The target is an ABM domain-containing protein from the Bacteroidota/Chlorobiota group.

Target sequence: MNRILFQINYDVFPDKREEYIQTIKELESYMRSHTDHNYMVVEDKNKTNSFTEVYILKDEAEFDGMEDEMDDTIYSLTTKILSQYVVDGKTRYSTFYEVN

Starting nanobody, numbered sequentially along the chain: QVQLVESGGGLVQAGGSLRLSCTASGYTGDFDLMAWYRQAPGKERELVAAIILNGEIFYADSVKGRFTISRDNTKNTVSLQMDSLKPEDTAVYYCNALEKRGSPRAFDGFWGQGTQVTVSS

Predicted structure:
């Protein structure tokens, strides 16, 4: 089975950077303790305040199952990030299949 | 097809008030978040206020105490009461709504066409 790479990319307002990092680290910690997903948050080396949340998933079943993991905590932290820290609330989503 | 339609913009003297309204059509569920953004000429679009389906409300520091956001989920309408208006509030105001997708951690965003607010001194 091919692994799946799922990415969520957005730009964060420069004056909200510290609050964003605090909040995204809370989300990352929560995700690591409440899900089995390989998850990380990265910043573009060449574009300050451009962040990407990265999921590496075992297969389509794990990817499809992520919908059931949106509990109140993940929902609240996600909407806080999008409304308060993300420029225009705009996110870019990409899904890739591993080439085997 | 989801459409957001703003109304209530116009010309007002400093110290005056306006009430903006935005109604969604072509959608029968509840949006997870509804918000007002504004953009002055030559500036980036900025968040003014947001209201989340769980009742949580956020305001930009520049409008706290002067603006009040509210929503009517039965009509998918968000409103912005703008009091004590200043010339600095002059901008095109845009309605924004976010809907959770069926896929993980993803939201769809919808934007209105904007309504002009002009505050004269």
């Amino acid at each position: 089975m091919n692994r799946i790479l799922f990415q969520i990319n957005y730009d964060v307002f420069p004056d909200k950077r510290e609050e964003y990092i605090q909040t995204i680290k809370e989300l990352e910690s929560y995700m690591r303790s409440h899900t089995d997903h390989n998850y990380m948050v990265v910043e573009d080396k060449n574009k300050t305040n451009s962040f990407t949340e990265v999921y590496i998933l075992k297969d389509e079943a794990e990817f499809d199952g992520m919908e059931d993991e949106m509990d109140d905590t993940i929902y609240s932290l996600t909407t806080k990030i999008l409304s308060q820290y993300v420029v225009d609330g705009k996110t870019r989503y990409s899904t890739f299949y591993e080439v085997n | 097809q989801v459409q957001l339609v703003e109304s209530g913009g116009g010309l007002v003297q400093a110290g005056g008030s306006l009430r903006l309204s935005c109604t969604a059509s072509g959608y029968t569920g509840d949006f997870d978040l509804m918000a007002w953004y504004r953009q002055a000429p030559g500036k980036e679009r900025e968040l003014v206020a947001a209201i989340i389906l769980n009742g949580e409300i956020f305001y930009a520091d520049s409008v706290k105490g002067r603006f009040t956001i509210s929503r009517d989920n039965t009509k998918n309408t968000v409103s912005l009461q703008m009091d004590s208006l200043k010339p600095e509030d002059t901008a095109v105001y845009y309605c924004n709504a976010l809907e959770k997708r069926g896929s993980p951690r993803a939201f769809d965003g919808f934007w209105g066409q904007g309504t002009q607010v002009t505050v004269s001194s």

All structures and binding effects here are computed predictions, not experimental measurements.

## Step 1: L33Y and I52T

The binder's L33, in CDR1, rests against target S83, and its I52, in CDR2, against target Y75. Do L33Y and I52T leave predicted binding intact?

No, they impair it severely, and no reliable complex emerges. Tyrosine may crowd the first site, or the smaller, polar threonine may cover target Y75 poorly. The two effects cannot be separated, and the starting design stays.

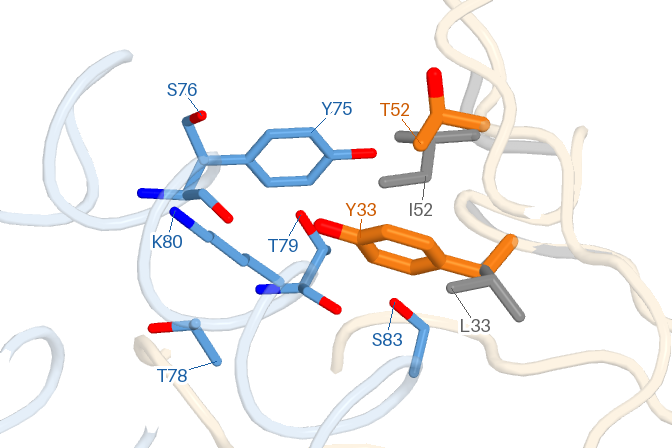
L33Y and I52T overlaid on the earlier pose near target Y75, T79 and S83, with old side chains gray, new ones orange and target residues blue. In every panel, a dashed line is a polar contact in that particular model; only those that persist from model to model count as bonds in the text.

## Step 2: G102D

The binder's G102, in CDR3, only grazes target E67. Does G102D leave predicted binding unchanged?

Yes, essentially unchanged. The aspartate puts a negative charge near target E67, while binder K100 gains a salt bridge to that same glutamate. Repulsion and attraction may roughly cancel. The edit is not kept.

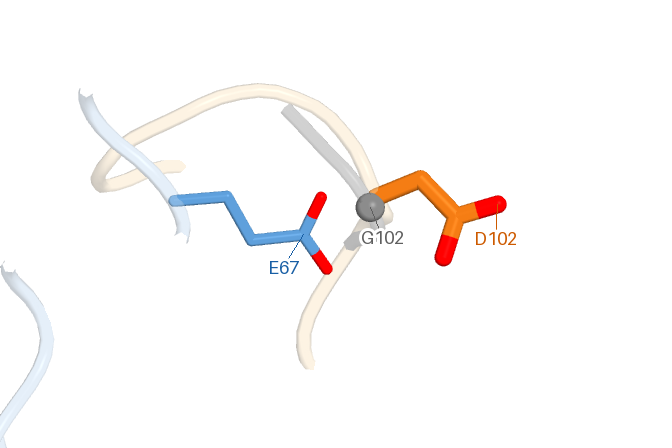
G102D beside target E67.

## Step 3: F58A

The binder's F58, in CDR2, lies against target Q84. How would you describe the impact of F58A on predicted binding?

Negligible, most likely. Alanine hardly reaches target Q84, and binder N54 picks up a hydrogen bond to target S76. The ring seems dispensable, perhaps because the new bond compensates. The starting design stays.

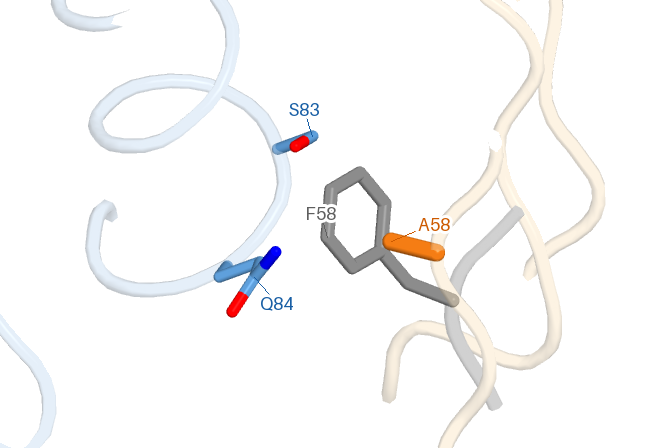
F58A with target S83 and Q84.

## Step 4: G102D and G109N

In the binder's CDR3, G102 brushes target E67 and G109 has no lasting contact. Do G102D and G109N help, hurt or make no difference?

They are predicted to be neutral. Binder D102 again sits near the like charge of target E67, while N109 hydrogen-bonds to the backbone of target D88 and G89. Position 109 can thus reach this loop, but the pair brings no clear gain and is dropped.

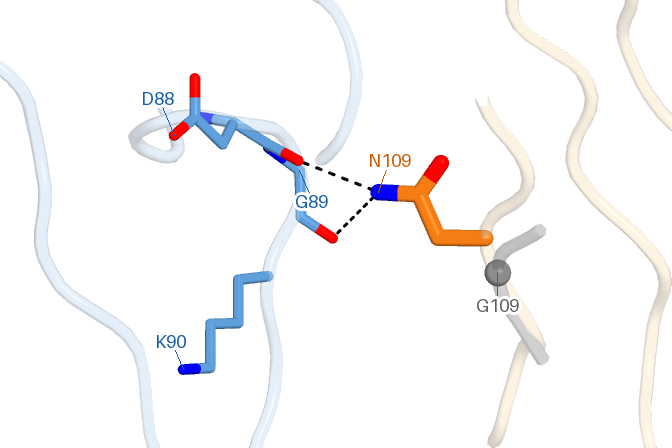
G109N beside target D88, G89 and K90.

## Step 5: G102Y

The binder's G102 has no side chain and only slight contact with target E67. Does G102Y leave predicted binding intact?

No, it impairs it badly, leaving no trustworthy pose. Since aspartate is tolerated here, the likelier problem is the bulky ring rather than the loss of glycine's flexibility. Glycine stays.

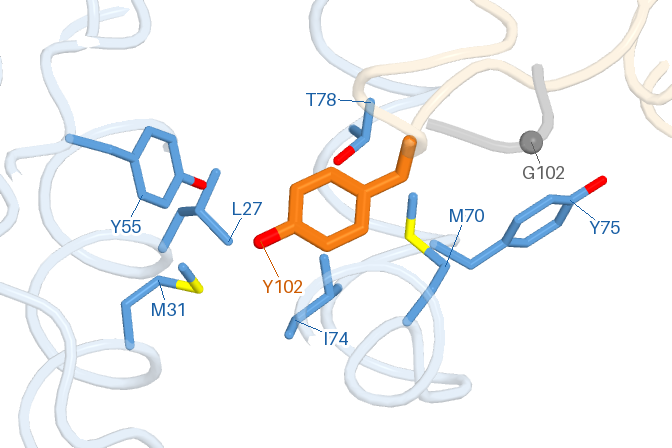
G102Y overlaid on the earlier pose among target residues including Y55, M70, I74 and Y75.

## Step 6: S103I

The binder's S103, in CDR3, makes no consistent contact with the target. Does S103I leave predicted binding unchanged?

No, it goes up. Isoleucine settles against target F6, although binder P104 loses its contact with target F63. Covering an aromatic strand residue with a hydrophobic side chain apparently outweighs that loss. S103I is carried forward in the best design so far.

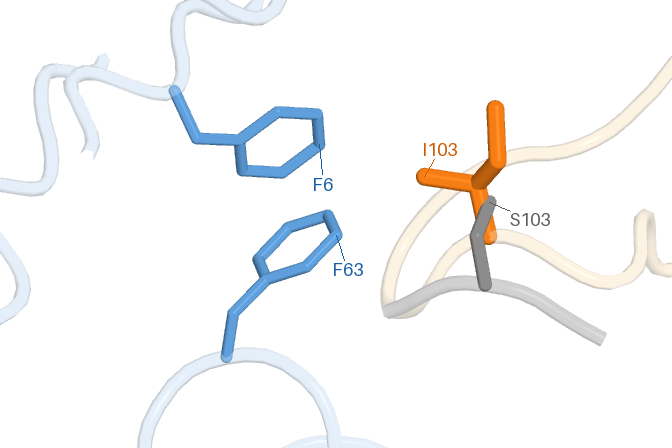
S103I with target F6 and F63.

## Step 7: R105D and F107Y

The binder's R105, in CDR3, forms a salt bridge with target E53, hydrogen-bonds to target Y55 and T78, and leans on target I8. Binder F107 nestles among target Y75, T78, T79 and L82, with a backbone hydrogen bond to target Y93. What is the likely impact of R105D and F107Y?

Strongly negative, with no dependable complex predicted. Aspartate would bring a short, acidic side chain to a site that holds a glutamate, and tyrosine would add a hydroxyl to a closely packed spot. Either could be responsible, and neither is kept.

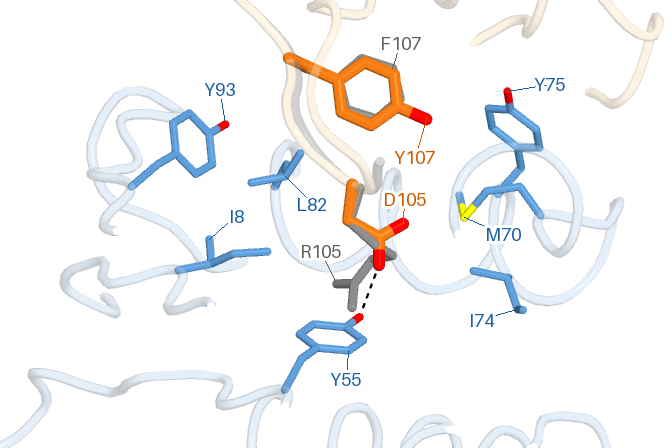
R105D and F107Y with target residues including I8, Y55, Y75 and L82.

## Step 8: D32Y and F58N

The binder's D32, in CDR1, lies against target Y75 and hydrogen-bonds to it, including through the backbone. Binder F58 touches target Q84. Would you rate D32Y with F58N as helpful, harmful or neutral?

Very harmful in the prediction, which finds no convincing placement. Because position 58 tolerates alanine, suspicion falls on D32Y, though this pair cannot settle the matter. Both edits are dropped.

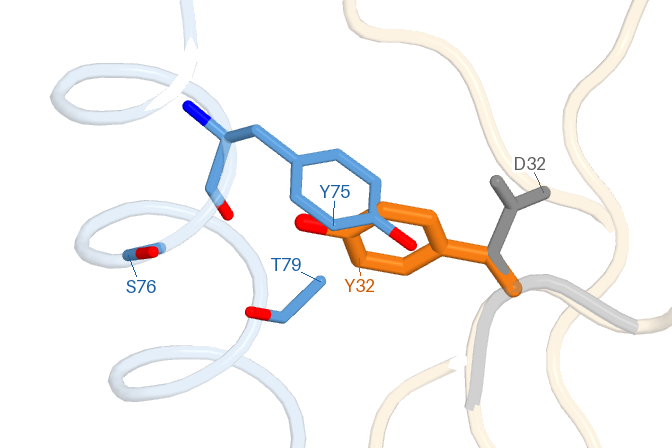
D32Y overlaid on the earlier pose near target Y75, S76 and T79.

## Step 9: D32Y

The binder's D32 holds target Y75 through close contact and hydrogen bonds. Does D32Y alone leave predicted binding intact?

No, it impairs it severely, again without a reliable pose. This edit is therefore enough to account for step 8. A large ring probably cannot reproduce the compact polar fit of aspartate, which stays.

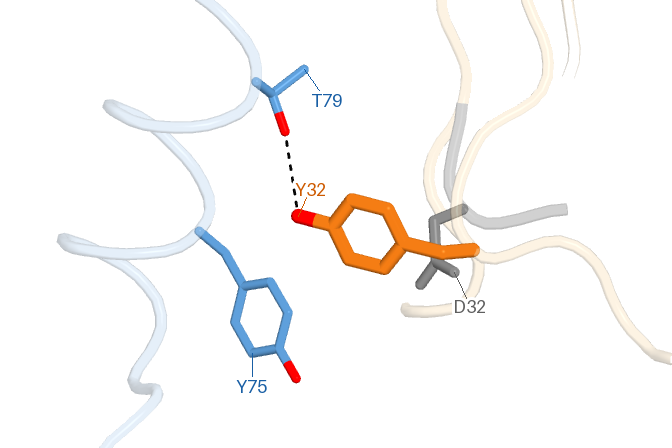
D32Y with target Y75 and T79.

## Step 10: R101S and G102D

In CDR3, the binder's R101 skims target Y93 and its G102 skims target E67. Do R101S and G102D leave predicted binding unchanged?

Yes, about unchanged. Neither new residue keeps a contact with the target, while binder P104 regains target F63. The long arginine seems to contribute little directly. The pair is not kept.

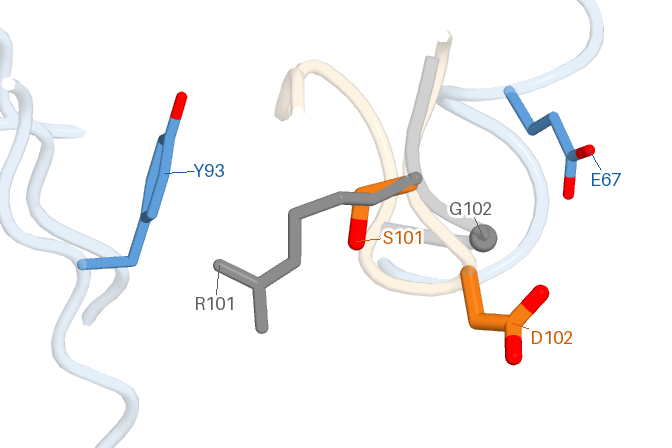
R101S and G102D with target E67 and Y93.

## Step 11: G102Y

The binder's G102, now next to I103, still only brushes target E67. How would you describe the impact of G102Y in this setting?

Very negative, most likely, as the model finds no credible pose. The result matches step 5, suggesting that the loop accommodates this ring poorly with either neighbor. Glycine stays.

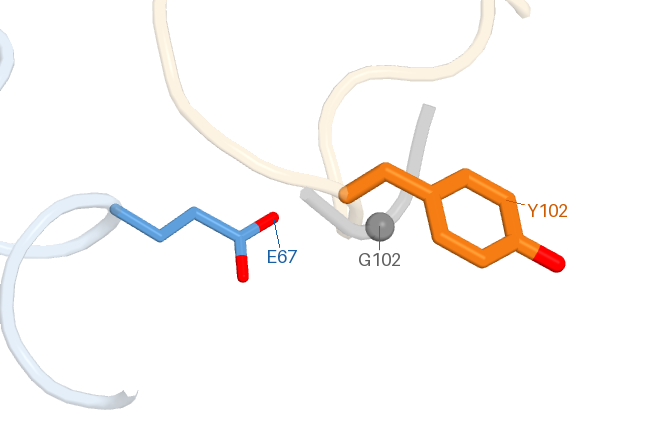
G102Y near target E67.

## Step 12: I103R and F107Y

The binder's I103 covers target F6. Its F107 sits among target Y75, T78, T79 and L82 and makes a backbone hydrogen bond to target Y93. Do I103R and F107Y help, hurt or make no difference?

They are predicted to hurt greatly, and no reliable complex forms. Both make a nonpolar contact residue more polar, which may be costly to bury. F107Y is shared with step 7, but neither step isolates it. Both edits are dropped.

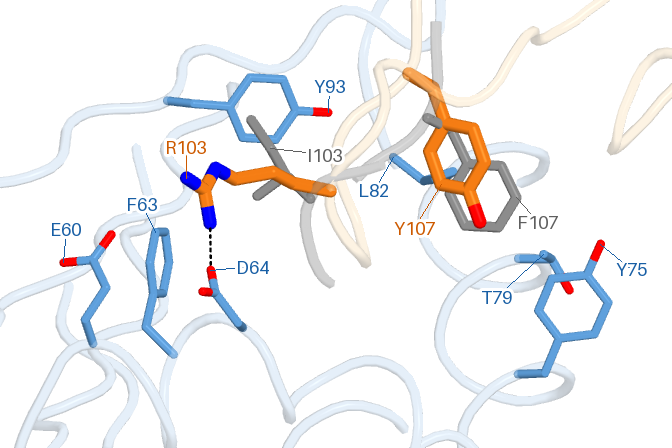
I103R and F107Y with target residues including F63, Y75, L82 and Y93.

## Step 13: I52T and F107W

The binder's I52 now touches target Y75 and T79. Binder F107 meets those residues too, along with target T78, L82 and Y93. Do I52T and F107W leave predicted binding intact?

No, they impair it badly, and the binder has no well-defined placement. Tryptophan may be too large for the phenylalanine's site, or threonine may weaken the neighboring hydrophobic contact. I52T also appears in step 1, so the blame is ambiguous. Neither is kept.

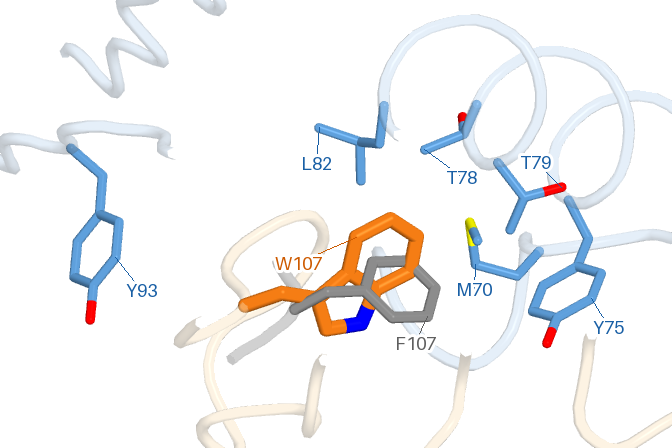
F107W with target residues including Y75, T78, T79 and L82.

## Step 14: D30S and R101S

The binder's D30, in CDR1, has no persistent contact, and its R101 just reaches target Y93. Do D30S and R101S leave predicted binding unchanged?

Yes, effectively unchanged. Neither serine engages the target. Elsewhere in the binder, K100 meets target Y75, P104 regains target F63, and R105 trades target I8 for M70. The loop seems to rearrange without net benefit, and the pair is dropped.

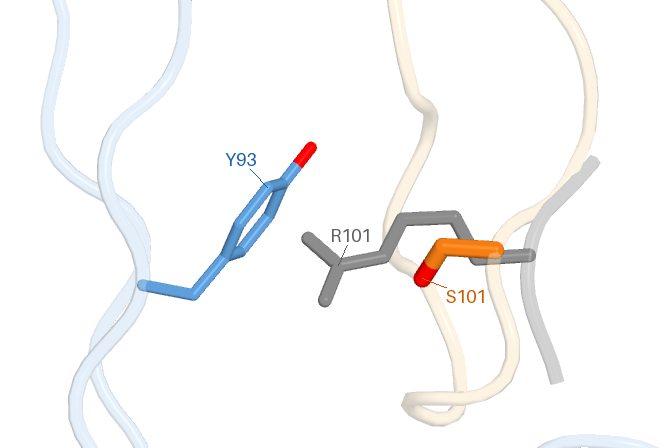
R101S near target Y93.

## Step 15: R101M

The binder's R101 makes only glancing contact with target Y93. What impact would you expect from R101M?

A strongly negative one is predicted, with no trustworthy pose. The contacts do not explain this, since serine also removes the charge and is tolerated. A long hydrophobic side chain might favor a different loop shape. The edit is not kept.

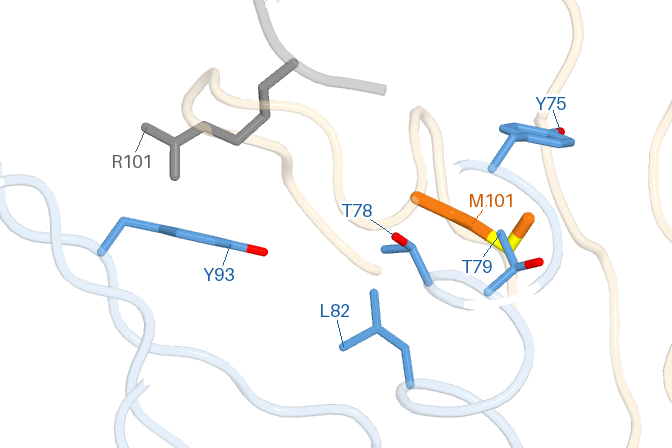
R101M overlaid on the earlier pose with target residues including Y75, L82 and Y93.

## Step 16: D32I and F58Q

The binder's D32 hydrogen-bonds to target Y75, and its F58 rests on target Q84. Would you rate D32I with F58Q as helpful, harmful or neutral?

Harmful, by prediction, though less so than D32Y. Binder I32 touches target Y75 and T79 without the hydrogen bonds, and Q58 only grazes target S76 and Q84. Binder K100 gains a salt bridge to target E67 and R105 reaches target M70, but F107 loses target T79. The missing bonds at position 32 are a plausible cause, though F58Q may contribute. Both edits are dropped.

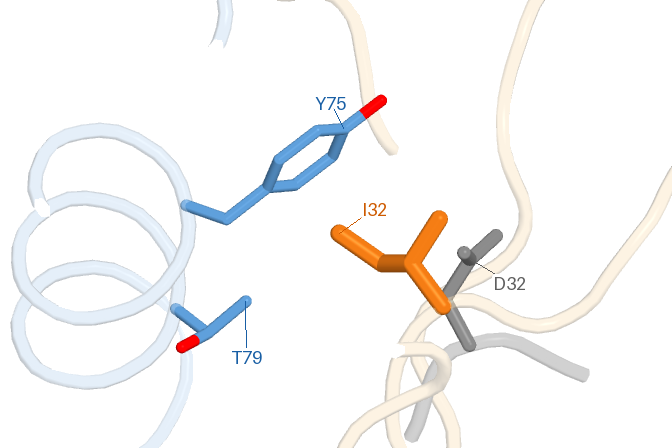
D32I with target Y75 and T79.

## Step 17: R101S and G109T

The binder's R101 lightly touches target Y93, while its G109 has no regular partner. Do R101S and G109T leave predicted binding intact?

Yes, and they improve it. Binder T109 hydrogen-bonds to the backbone of target G89, while S101 stays clear. Binder K100 gains target Y75 and P104 regains target F63, as in the neutral step 14.

That comparison points toward threonine, but it is not tested alone. Asparagine also bonds to this loop without a gain in step 4, so a hydrogen bond may not be the whole story; threonine's branched shape might also steady CDR3. Both edits join the best design so far.

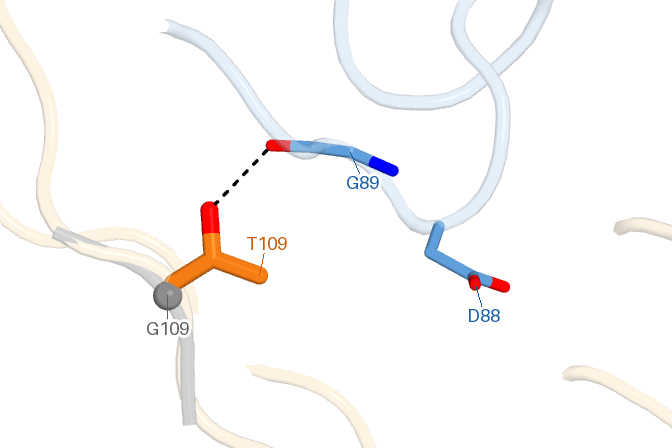
G109T beside target D88 and G89.

## Step 18: D30A and A106I

The binder's D30 does not engage the target, and its A106, in CDR3, touches target Y93. Do D30A and A106I leave predicted binding unchanged?

No, it goes up. Binder I106 spans target F6, I8 and Y93, and I103 now reaches target Y93 too, although F107 loses its backbone hydrogen bond to that residue. Binder A30 makes no contact. Fuller coverage of the hydrophobic strand surface is the likely reason, but a contribution from D30A cannot be excluded. Both edits are kept.

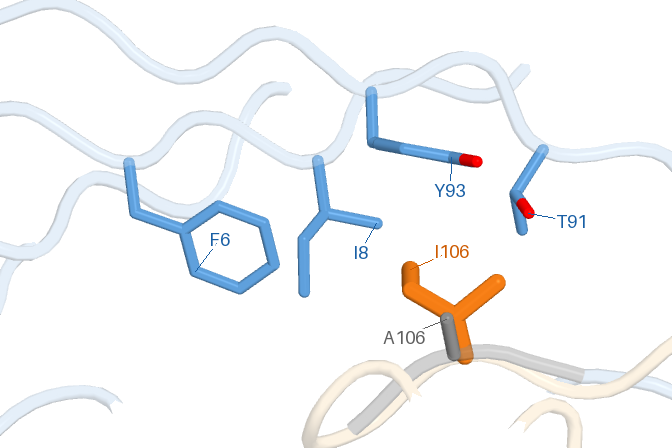
A106I with target F6, I8, T91 and Y93.

## What the predictions favor

The best design overall carries D30A, R101S, S103I, A106I and G109T. It is predicted to bind far better than the start, with moderate confidence in the modelled interface.

Final sequence: QVQLVESGGGLVQAGGSLRLSCTASGYTGAFDLMAWYRQAPGKERELVAAIILNGEIFYADSVKGRFTISRDNTKNTVSLQMDSLKPEDTAVYYCNALEKSGIPRIFDTFWGQGTQVTVSS

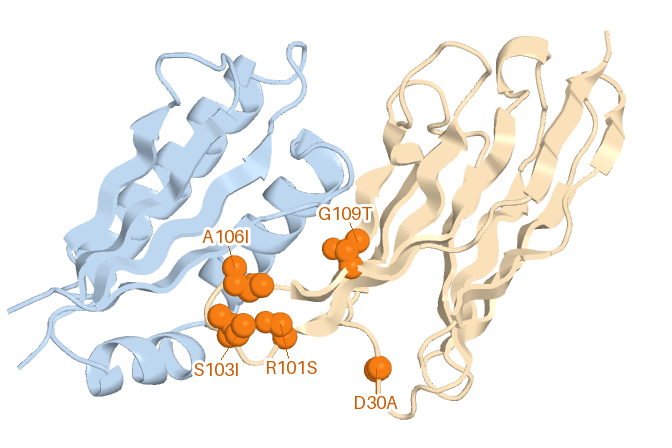
The whole final complex, with the target pale blue, the binder pale orange and side chains that differ from the start as orange spheres.

The predictions favor a binder whose CDR3 carries most of the interface. Branched hydrophobic side chains at binder positions 103 and 106 cover the patch formed by target F6, I8 and Y93. Binder R105 supplies a long, positive side chain for target E53, Y55 and T78, and F107 sets a nonpolar ring among target M70, Y75, T78, T79 and L82. Small polar T109 reaches the backbone of target G89.

Outside CDR3, the predictions favor compact, hydrogen-bonding D32 and hydrophobic I52 against target Y75, with L33 against target S83. Binder positions 30 and 58 appear more forgiving.

They disfavor tyrosine at binder positions 32 and 102 and methionine at 101, each very damaging alone. Replacing binder L33, I52, R105 or F107, or putting arginine at 103, also looks risky, though that evidence comes only from paired edits.